An arginine on one of the target's helices, with a leucine and a threonine close by, offers a positive charge right beside a patch suited to nonpolar packing. The target is an ABATE domain-containing protein from Pseudonocardiales, and the binder is an antibody Fv. All structures and changes in binding described here are predictions, not measurements.

Target sequence: MTSARGAEFVLLGGRPSLDIVATLGRRHTAAPVERVPDPESFARWLLAAGVLQEPAAVSDPQLLGARTLRESIYGAIRASMDARAADQAALDVVNSYARRPDLPPQLYDDGGALQVAPGEVGEPVAAALATIARDAVHLLGGPQARRIKRCDHPDCSTLFVDETQAARRRWCSMERCGNQIKVAGYRRRRPT

Starting Fv: VH: EVQLVQSGAEVKKPGESLKISCKGSGYDYGVYAIGWVRQMPGEGLEWLGIIERYSKPAKYSPSFQGQVTISVDKSINTAYLHWSSLKASDTAMYFCARVIILELSPTTPLMYPMPWGQGTLVTVSS VL: EIQMTQSPSTLSASVGDRVTITCRASQSIDDALAWYQQKPGKAPKLLIYKADTLHSGVPSRFSASGSGTEFTLTISGLQPDDFATYYCQQANDITLAFGQGTKVEIK

The predicted pose of the binder on its target:
């Protein structure tokens, strides 16, 4: 998921609506991390997350909109996880993006094997935001809403869908957070 | 459920500095952008500018560029409006508001403040 | 920068009246317009967004229409609670702008 340069983005949510939420890290700490602080970083995220296949220019208004959408998706997820009513303003934001034309899946033949890629569109950043928002609608309105979990690491705010049969996944990944907790627990149990 | 609570009324003299606050509650994970609005006594509403919680300097109405500073403390969900040297003409009611940003079209946002803080009256007199 | 012009500046009316307030934008803003009600000493309250959509909890006697450069707010069957100042706001640009306001007073 993350590259050798993987400190830039966290792509462990398993779907684009969770991965955009992960562009703000350590949300509940004194030092949150904004991973998409400018249009160029959001353009890179769109490629890294696989939402777009080609570079696209992002404007300042589009970045403001993208981060607003991100926070609205997060708010709706948290309301769902806490069994509380969602803020209607957050739902209005998500729905405003979701109603726009998305990136339509297209088939193409890659050397004898059919593949899926997003189709070319006139406004690729707008279509990407619509795609992300529609993913949030399907997640929150569908059966997997009850499987959304936060990583158990106290400083991590990464969300993921736990698709394991027994719902036992605790961390966003062993490499990022699981090993840190196991090392800390090992140290507490040892005599000094 | 989102609420914005502003700091109390201020009485100041010309040349003094002042920083007023707007603290959000019920939005630790739902509110992203805060705007400020001025209303001079007996007059209409004037947009001052907007700031995002986690990045970038504030963006100001051209009429107010350089006259005030908008800032945010990310750790306590608090936005500020700051004057380095107050003038008598700064006497006004100041509101903060959450700015909702919808996509109306690929190039046209729909941006409106809701909810609003209760307002902070600032009086500057000799 | 988009400028908003409201008319009238002041309007006298009686309970039960139908009142109409107009707002004109200096350039097209599509449907990116909101309307607010403000009572003295209070923060503004959102009435209408997206030119014609009632905000939750707003009475149905309020309605609005328009797109592009011309917009109207209508109150059908004015009530005592409706005597207030009303503002339009262009919602199309990050440098938001308000109309100068329309005060609705008891006749």

Numbering is sequential along each chain, with no antibody scheme applied. Antibody residues are marked heavy or light, and all others belong to the target.

That arginine is Arg67, and in the starting model it forms a salt bridge with heavy Glu52. The heavy CDR3 loop reaches from Leu64 and Thr68 to a second helical stretch, Ala89 through Tyr97. Each trial is built on and compared with the template, the best design so far.

Q: Is heavy E52Q a favourable substitution?

A: No, predicted binding is far weaker. Heavy Glu52, in CDR2, packs against Leu64 and pairs with Arg67. Glutamine is nearly the same shape and hydrogen-bonds to both Arg67 and the Leu64 backbone, but it cannot form a salt bridge. Hydrogen bonds seem to be a poor replacement for the charge.

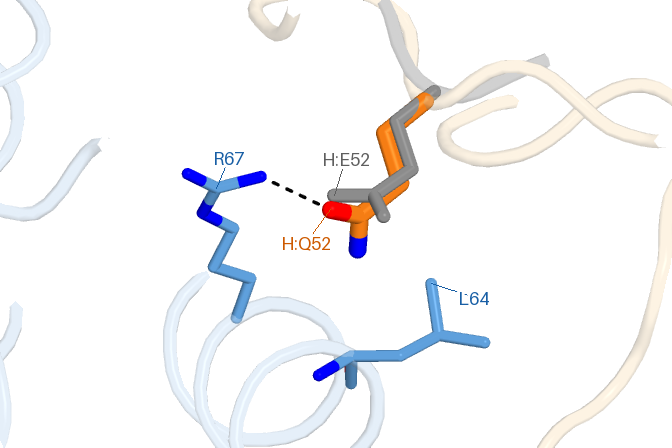
Heavy E52Q beside Leu64 and Arg67, with the old side chain gray, the new one orange and target residues blue. Here and below, any dashes link polar atoms that lie close in one sampled model; only those that persist from model to model count as bonds in the text.

Q: Is heavy S105Q enhancing, neutral or detrimental?

A: Neutral, by prediction. Serine and glutamine at this CDR3 position both just graze Arg100, so the longer side chain finds nothing new to hold. Heavy Pro106 slips off Glu123 and Ala126 at no evident cost. The template stays.

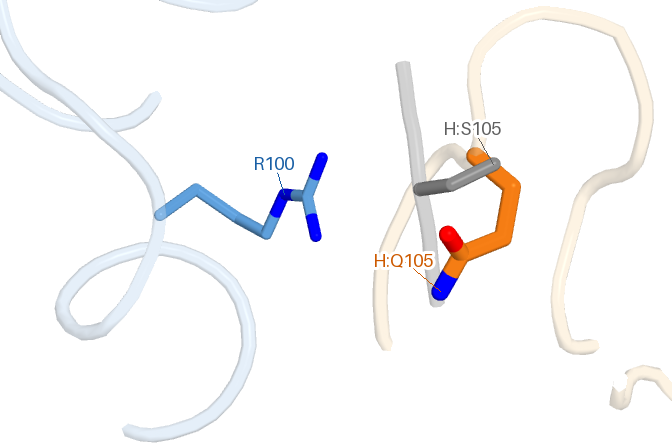
Heavy S105Q near the target's Arg100.

Q: What happens to predicted affinity with heavy Y54N + L102H?

A: It falls. Heavy Tyr54 in CDR2 rests on Leu24 and Pro32, whereas the smaller asparagine only skims Leu24 and Glu34. Heavy His102 keeps the leucine's contacts with Asp92, Val93 and Ser96 and adds a hydrogen bond to Ser96, but heavy Glu103 loses its own bond to that serine. Lost aromatic packing is a plausible cause, though either substitution could contribute.

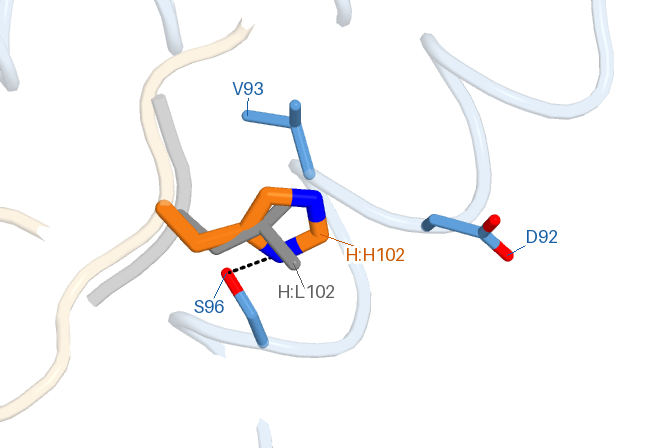
Heavy L102H against Asp92, Val93 and Ser96.

Q: Would heavy E52L + S105L favour binding?

A: No, the prediction is far worse, and the antibody can no longer be placed on the target with confidence. That leaves no contacts to interpret. Leucine cannot supply the charge that heavy Glu52 offers Arg67, so the first trial makes that position the likelier cause.

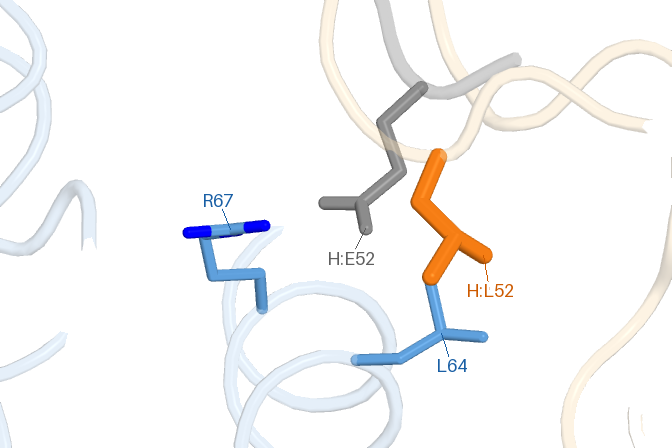
Heavy E52L near Leu64 and Arg67, with the variant laid onto the earlier design's pose.

Q: How should we classify heavy E103P + light H55F?

A: As enhancing in the prediction, so both substitutions enter the template. Heavy Glu103 packs against Tyr97 and Arg100 and makes a backbone hydrogen bond to Ser96. Proline gives up that bond but packs against all of these residues, and its ring may stiffen the loop. Light position 55, in CDR2, has no consistent target contact before or after, and its share of the gain is unknown.

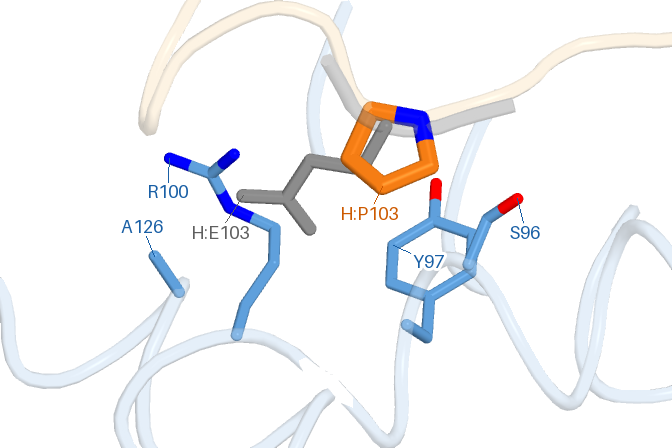
Heavy E103P with Ser96, Tyr97, Arg100 and Ala126.

Q: How does predicted affinity respond to heavy E52D + I101V?

A: It rises, and both substitutions are carried forward. The shorter heavy Asp52 keeps the Arg67 salt bridge and the Leu64 contact. Heavy Val101 touches Gly65 as well as the isoleucine's partners, Leu64 and Thr68. In CDR1, heavy Tyr32 shifts from Arg67 to Thr68, and heavy Val31 gains a backbone hydrogen bond to Glu71. Trimming both side chains may let the antibody settle more snugly against this helix.

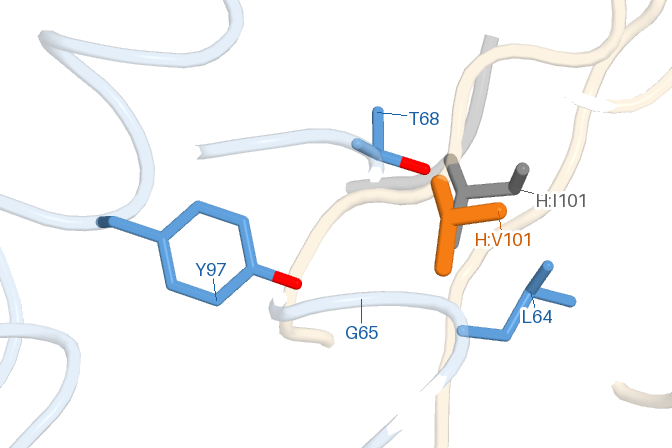
Heavy I101V with Leu64, Gly65, Thr68 and Tyr97.

Q: Is heavy Y32W + L104F a favourable change?

A: No, it is predicted to be strongly unfavourable. In the template, heavy Tyr32 packs on Thr68 and Glu71 and hydrogen-bonds to both the side chain and backbone of Ser72. Tryptophan keeps the packing but loses those bonds. Heavy Phe104 gains a backbone hydrogen bond to Arg100, which the leucine hardly reaches, while light Tyr49 loses its bond to Asp92. The missing tyrosine hydroxyl is one candidate explanation.

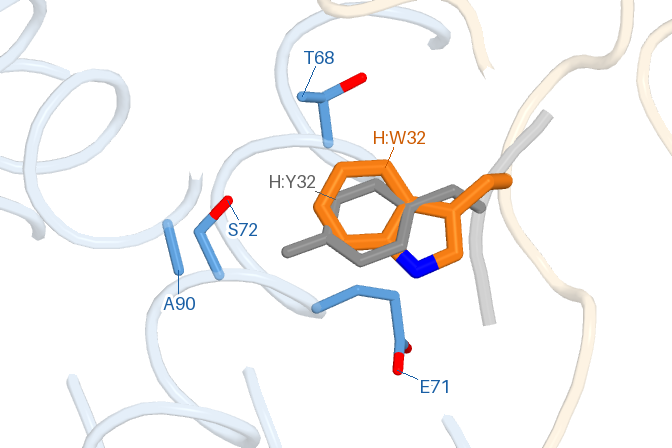
Heavy Y32W with Thr68, Glu71, Ser72 and Ala90.

Q: Does heavy P103D + M114V count as enhancing, neutral or detrimental?

A: Strongly detrimental, as modelled. Heavy Asp103 makes backbone hydrogen bonds to Tyr97 and Arg100, but of the proline's packing it keeps only Tyr97. At the end of CDR3, heavy Val114 falls short of Ala89, which the methionine covers, and heavy Ile100 leaves Ala89 too. Both substitutions thin the nonpolar contact with this helix, which may explain the drop.

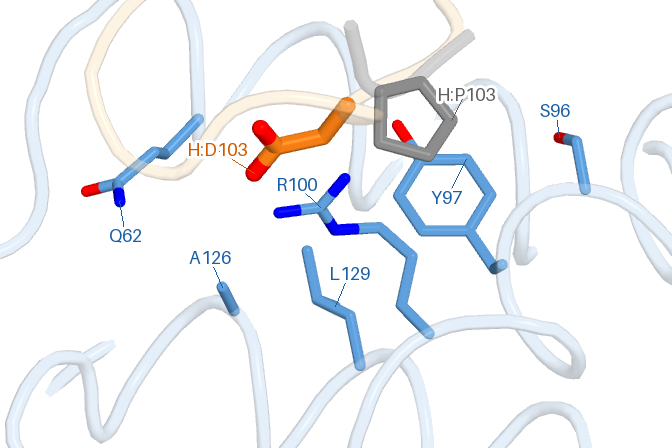
Heavy P103D with Gln62, Ser96, Tyr97, Arg100, Ala126 and Leu129.

Q: Where does predicted affinity go with heavy D52V + P106Q?

A: Sharply down. Heavy Gln106 preserves the proline's backbone hydrogen bond to Gln62 and its contact with Glu123. Heavy Val52, however, loses the salt bridge and only brushes Leu64 and Arg67. Heavy Ser55 picks up a hydrogen bond to Arg67, but again a neutral partner appears insufficient.

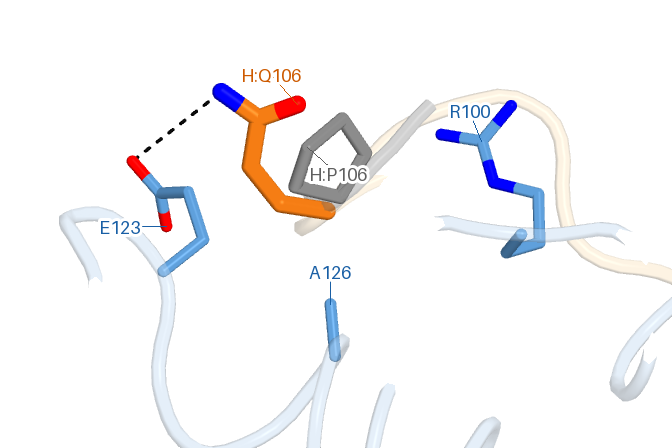
Heavy P106Q with Arg100, Glu123 and Ala126.

Q: Does heavy P103V favour binding?

A: It is predicted to be neither favourable nor harmful, so proline stays. Valine trades the proline's packing for contacts with Pro61 and Gln62 and a backbone hydrogen bond to Tyr97. Heavy Leu102 and heavy Leu104 move in to cover Tyr97, while heavy Val101 loses Thr68. The gains and losses seem to cancel, so the proline ring is apparently not essential.

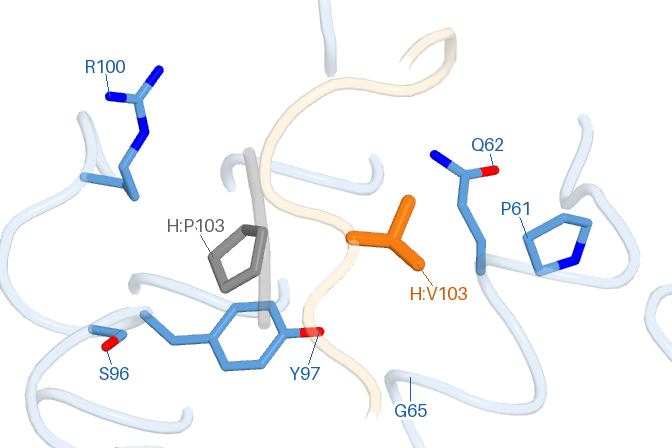
Heavy P103V with Pro61, Gln62, Gly65, Ser96, Tyr97 and Arg100.

Q: What class of effect does heavy R98P + L102F have?

A: A strongly detrimental one in the prediction, which yields no trustworthy binding arrangement. In the template, heavy Arg98 forms a salt bridge with Asp87 and heavy Leu102 rests on Val93. Proline removes the charge and could distort the base of CDR3, while phenylalanine could crowd the helix. The trial cannot separate these possibilities.

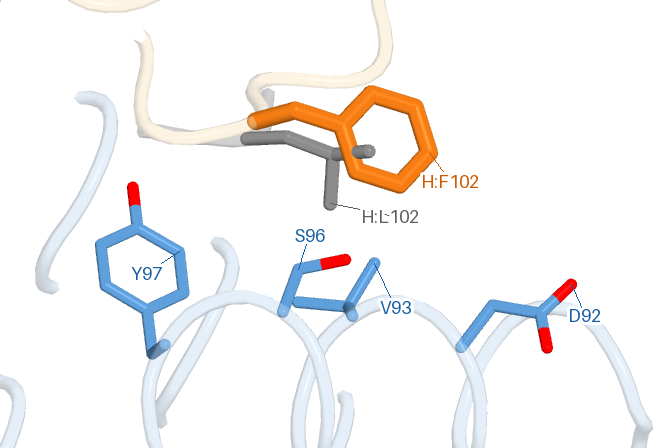
Heavy L102F with Asp92, Val93, Ser96 and Tyr97.

Q: How does heavy Y32V + light F55Y change predicted affinity?

A: It falls. Heavy Val32 touches Arg67 and Glu71 but gives up the tyrosine's Thr68 packing and Ser72 hydrogen bonds. Light Phe55 lies against Ala89 in this template, and tyrosine loosens that contact. A new salt bridge between heavy Asp28 and Arg78 apparently fails to cover the losses.

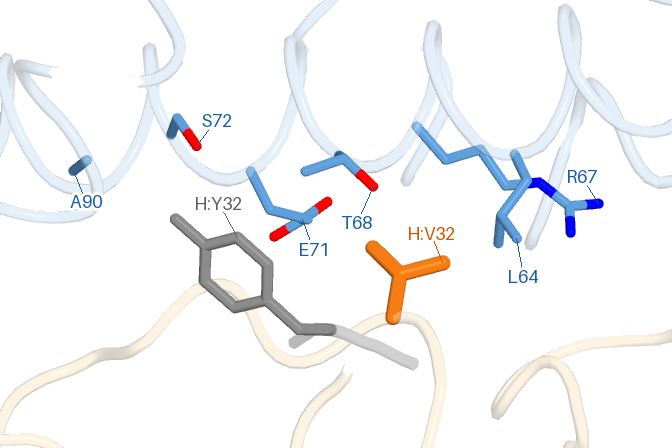
Heavy Y32V with Leu64, Arg67, Thr68, Glu71, Ser72 and Ala90.

Q: Is heavy P109I favourable for binding?

A: Yes, predicted binding improves, and isoleucine joins the template. Both residues at this CDR3 position pack against Pro61, so the contacts alone do not explain the gain. The larger nonpolar side chain may cover Pro61 more fully, or removing proline may let the loop relax.

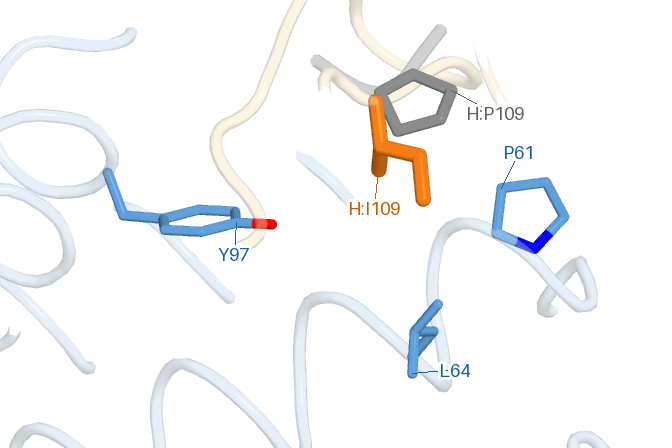
Heavy P109I with Pro61, Leu64 and Tyr97.

Q: Is heavy Y32V + P103E enhancing, neutral or detrimental?

A: Detrimental by a wide predicted margin. Heavy Val32 again loses Thr68 and Ser72. Heavy Glu103, the starting residue restored, packs only against Tyr97, giving up the proline's contacts with Ser96 and Arg100. The drop is larger than in the other Y32V trial, which hints that the acid adds a cost, although the templates and accompanying substitutions differ.

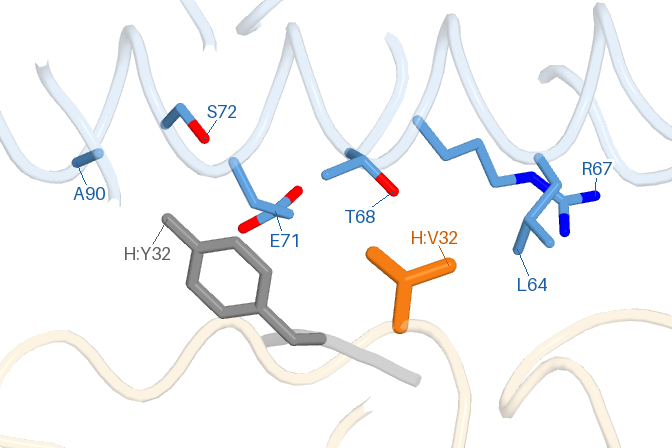
Heavy Y32V with Leu64, Arg67, Thr68, Glu71, Ser72 and Ala90.

Q: What does heavy Y32F + D52A do to predicted affinity?

A: It lowers it. Heavy Phe32 keeps the ring on Thr68 and Glu71 but has no hydroxyl to offer Ser72. Heavy Ala52 loses the Arg67 salt bridge and makes no lasting contact. Both losses echo earlier trials, and either could account for the result.

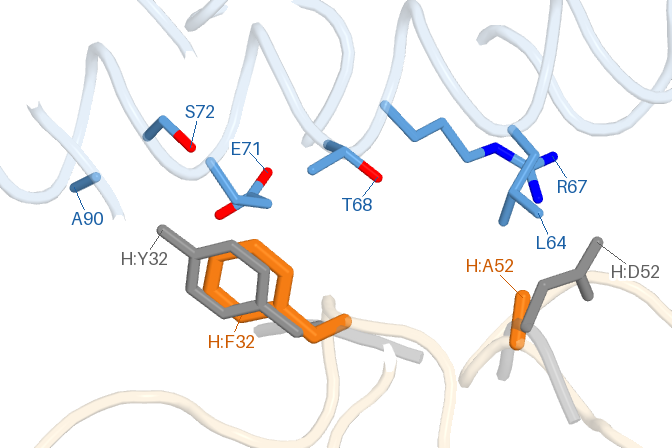
Heavy Y32F + D52A with Leu64, Arg67, Thr68, Glu71, Ser72 and Ala90.

Q: Would light F55K + S56K be a favourable change?

A: It is predicted to be neutral, and the template is unchanged. Light Phe55 now only grazes Ala89 and Asp92, and lysine makes no consistent contact, even with that acid nearby. Light Lys56 loosens the serine's contact with Gln88. This edge of the interface seems tolerant, perhaps because the lysines can point into solvent.

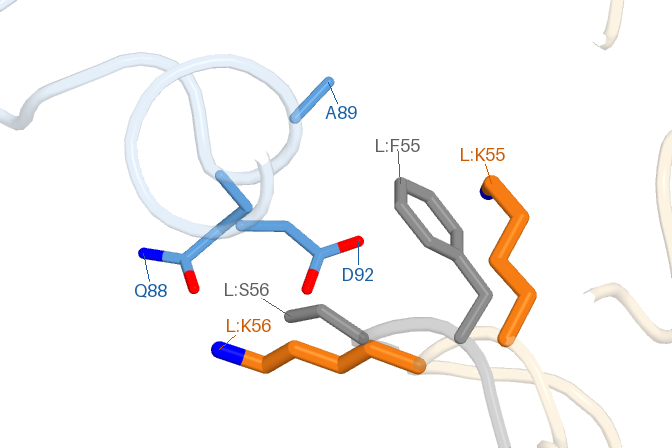
Light F55K + S56K near Gln88, Ala89 and Asp92.

Q: How should heavy V101D be classified?

A: As strongly detrimental to predicted affinity. Aspartate keeps the Thr68 contact and adds a hydrogen bond there, but abandons the valine's packing on Leu64 and Gly65. Further along the loop, heavy Pro106 loses Gln62 and Glu123, and heavy Ile109 loses Pro61. A charge on this largely nonpolar patch probably costs more than the hydrogen bond repays, and may dislodge the loop.

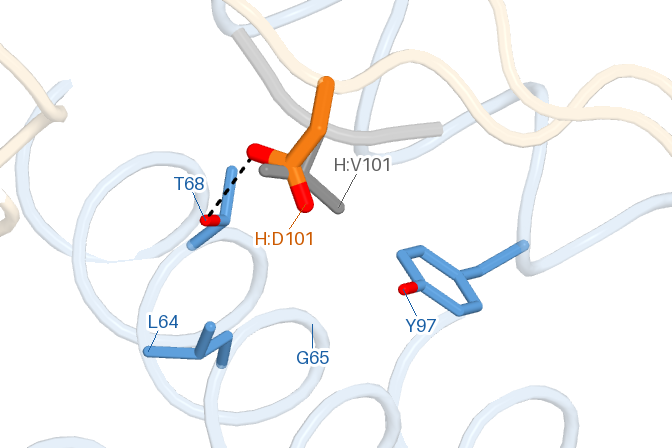
Heavy V101D with Leu64, Gly65, Thr68 and Tyr97.

The best design overall carries heavy E52D + I101V + E103P + P109I + light H55F. It is predicted to bind far better than the starting Fv, with a confidently modelled interface.

Final Fv: VH: EVQLVQSGAEVKKPGESLKISCKGSGYDYGVYAIGWVRQMPGEGLEWLGIIDRYSKPAKYSPSFQGQVTISVDKSINTAYLHWSSLKASDTAMYFCARVIVLPLSPTTILMYPMPWGQGTLVTVSS VL: EIQMTQSPSTLSASVGDRVTITCRASQSIDDALAWYQQKPGKAPKLLIYKADTLFSGVPSRFSASGSGTEFTLTISGLQPDDFATYYCQQANDITLAFGQGTKVEIK

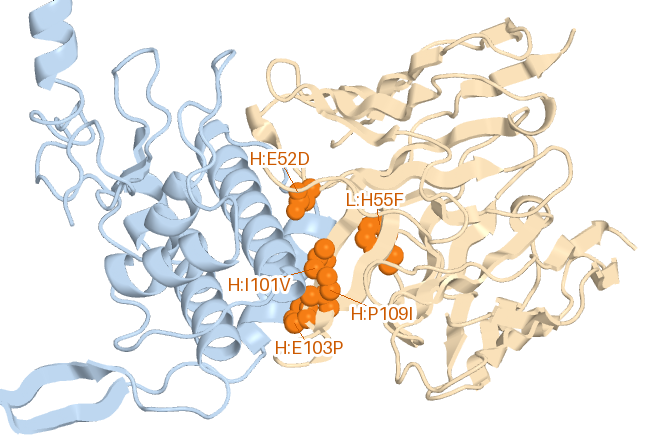
The whole final complex, with the target pale blue, the antibody pale orange and side chains that differ from the start as orange spheres.

So what does this target want? The predictions favour an acid at heavy 52, facing Arg67, and a compact nonpolar side chain at heavy 101, over Leu64, Gly65 and Thr68. Single substitutions support both, as they do isoleucine at heavy 109 against Pro61, and proline or valine at heavy 103 near Tyr97.

Tyrosine looks preferable at heavy 32, where its ring packs on Thr68 and Glu71 and its hydroxyl can reach Ser72, though it is only ever replaced alongside another substitution. Similar paired evidence favours keeping heavy Tyr54 on Leu24, heavy Arg98 opposite Asp87, heavy Leu102 on Val93 and heavy Met114 on Ala89. Heavy 105 and light 55 and 56 appear more forgiving.

The predictions argue against neutralising heavy 52, placing an acid at heavy 101 and, less certainly, placing one at heavy 103. In these models, an added hydrogen bond seldom makes up for a lost salt bridge or lost nonpolar packing.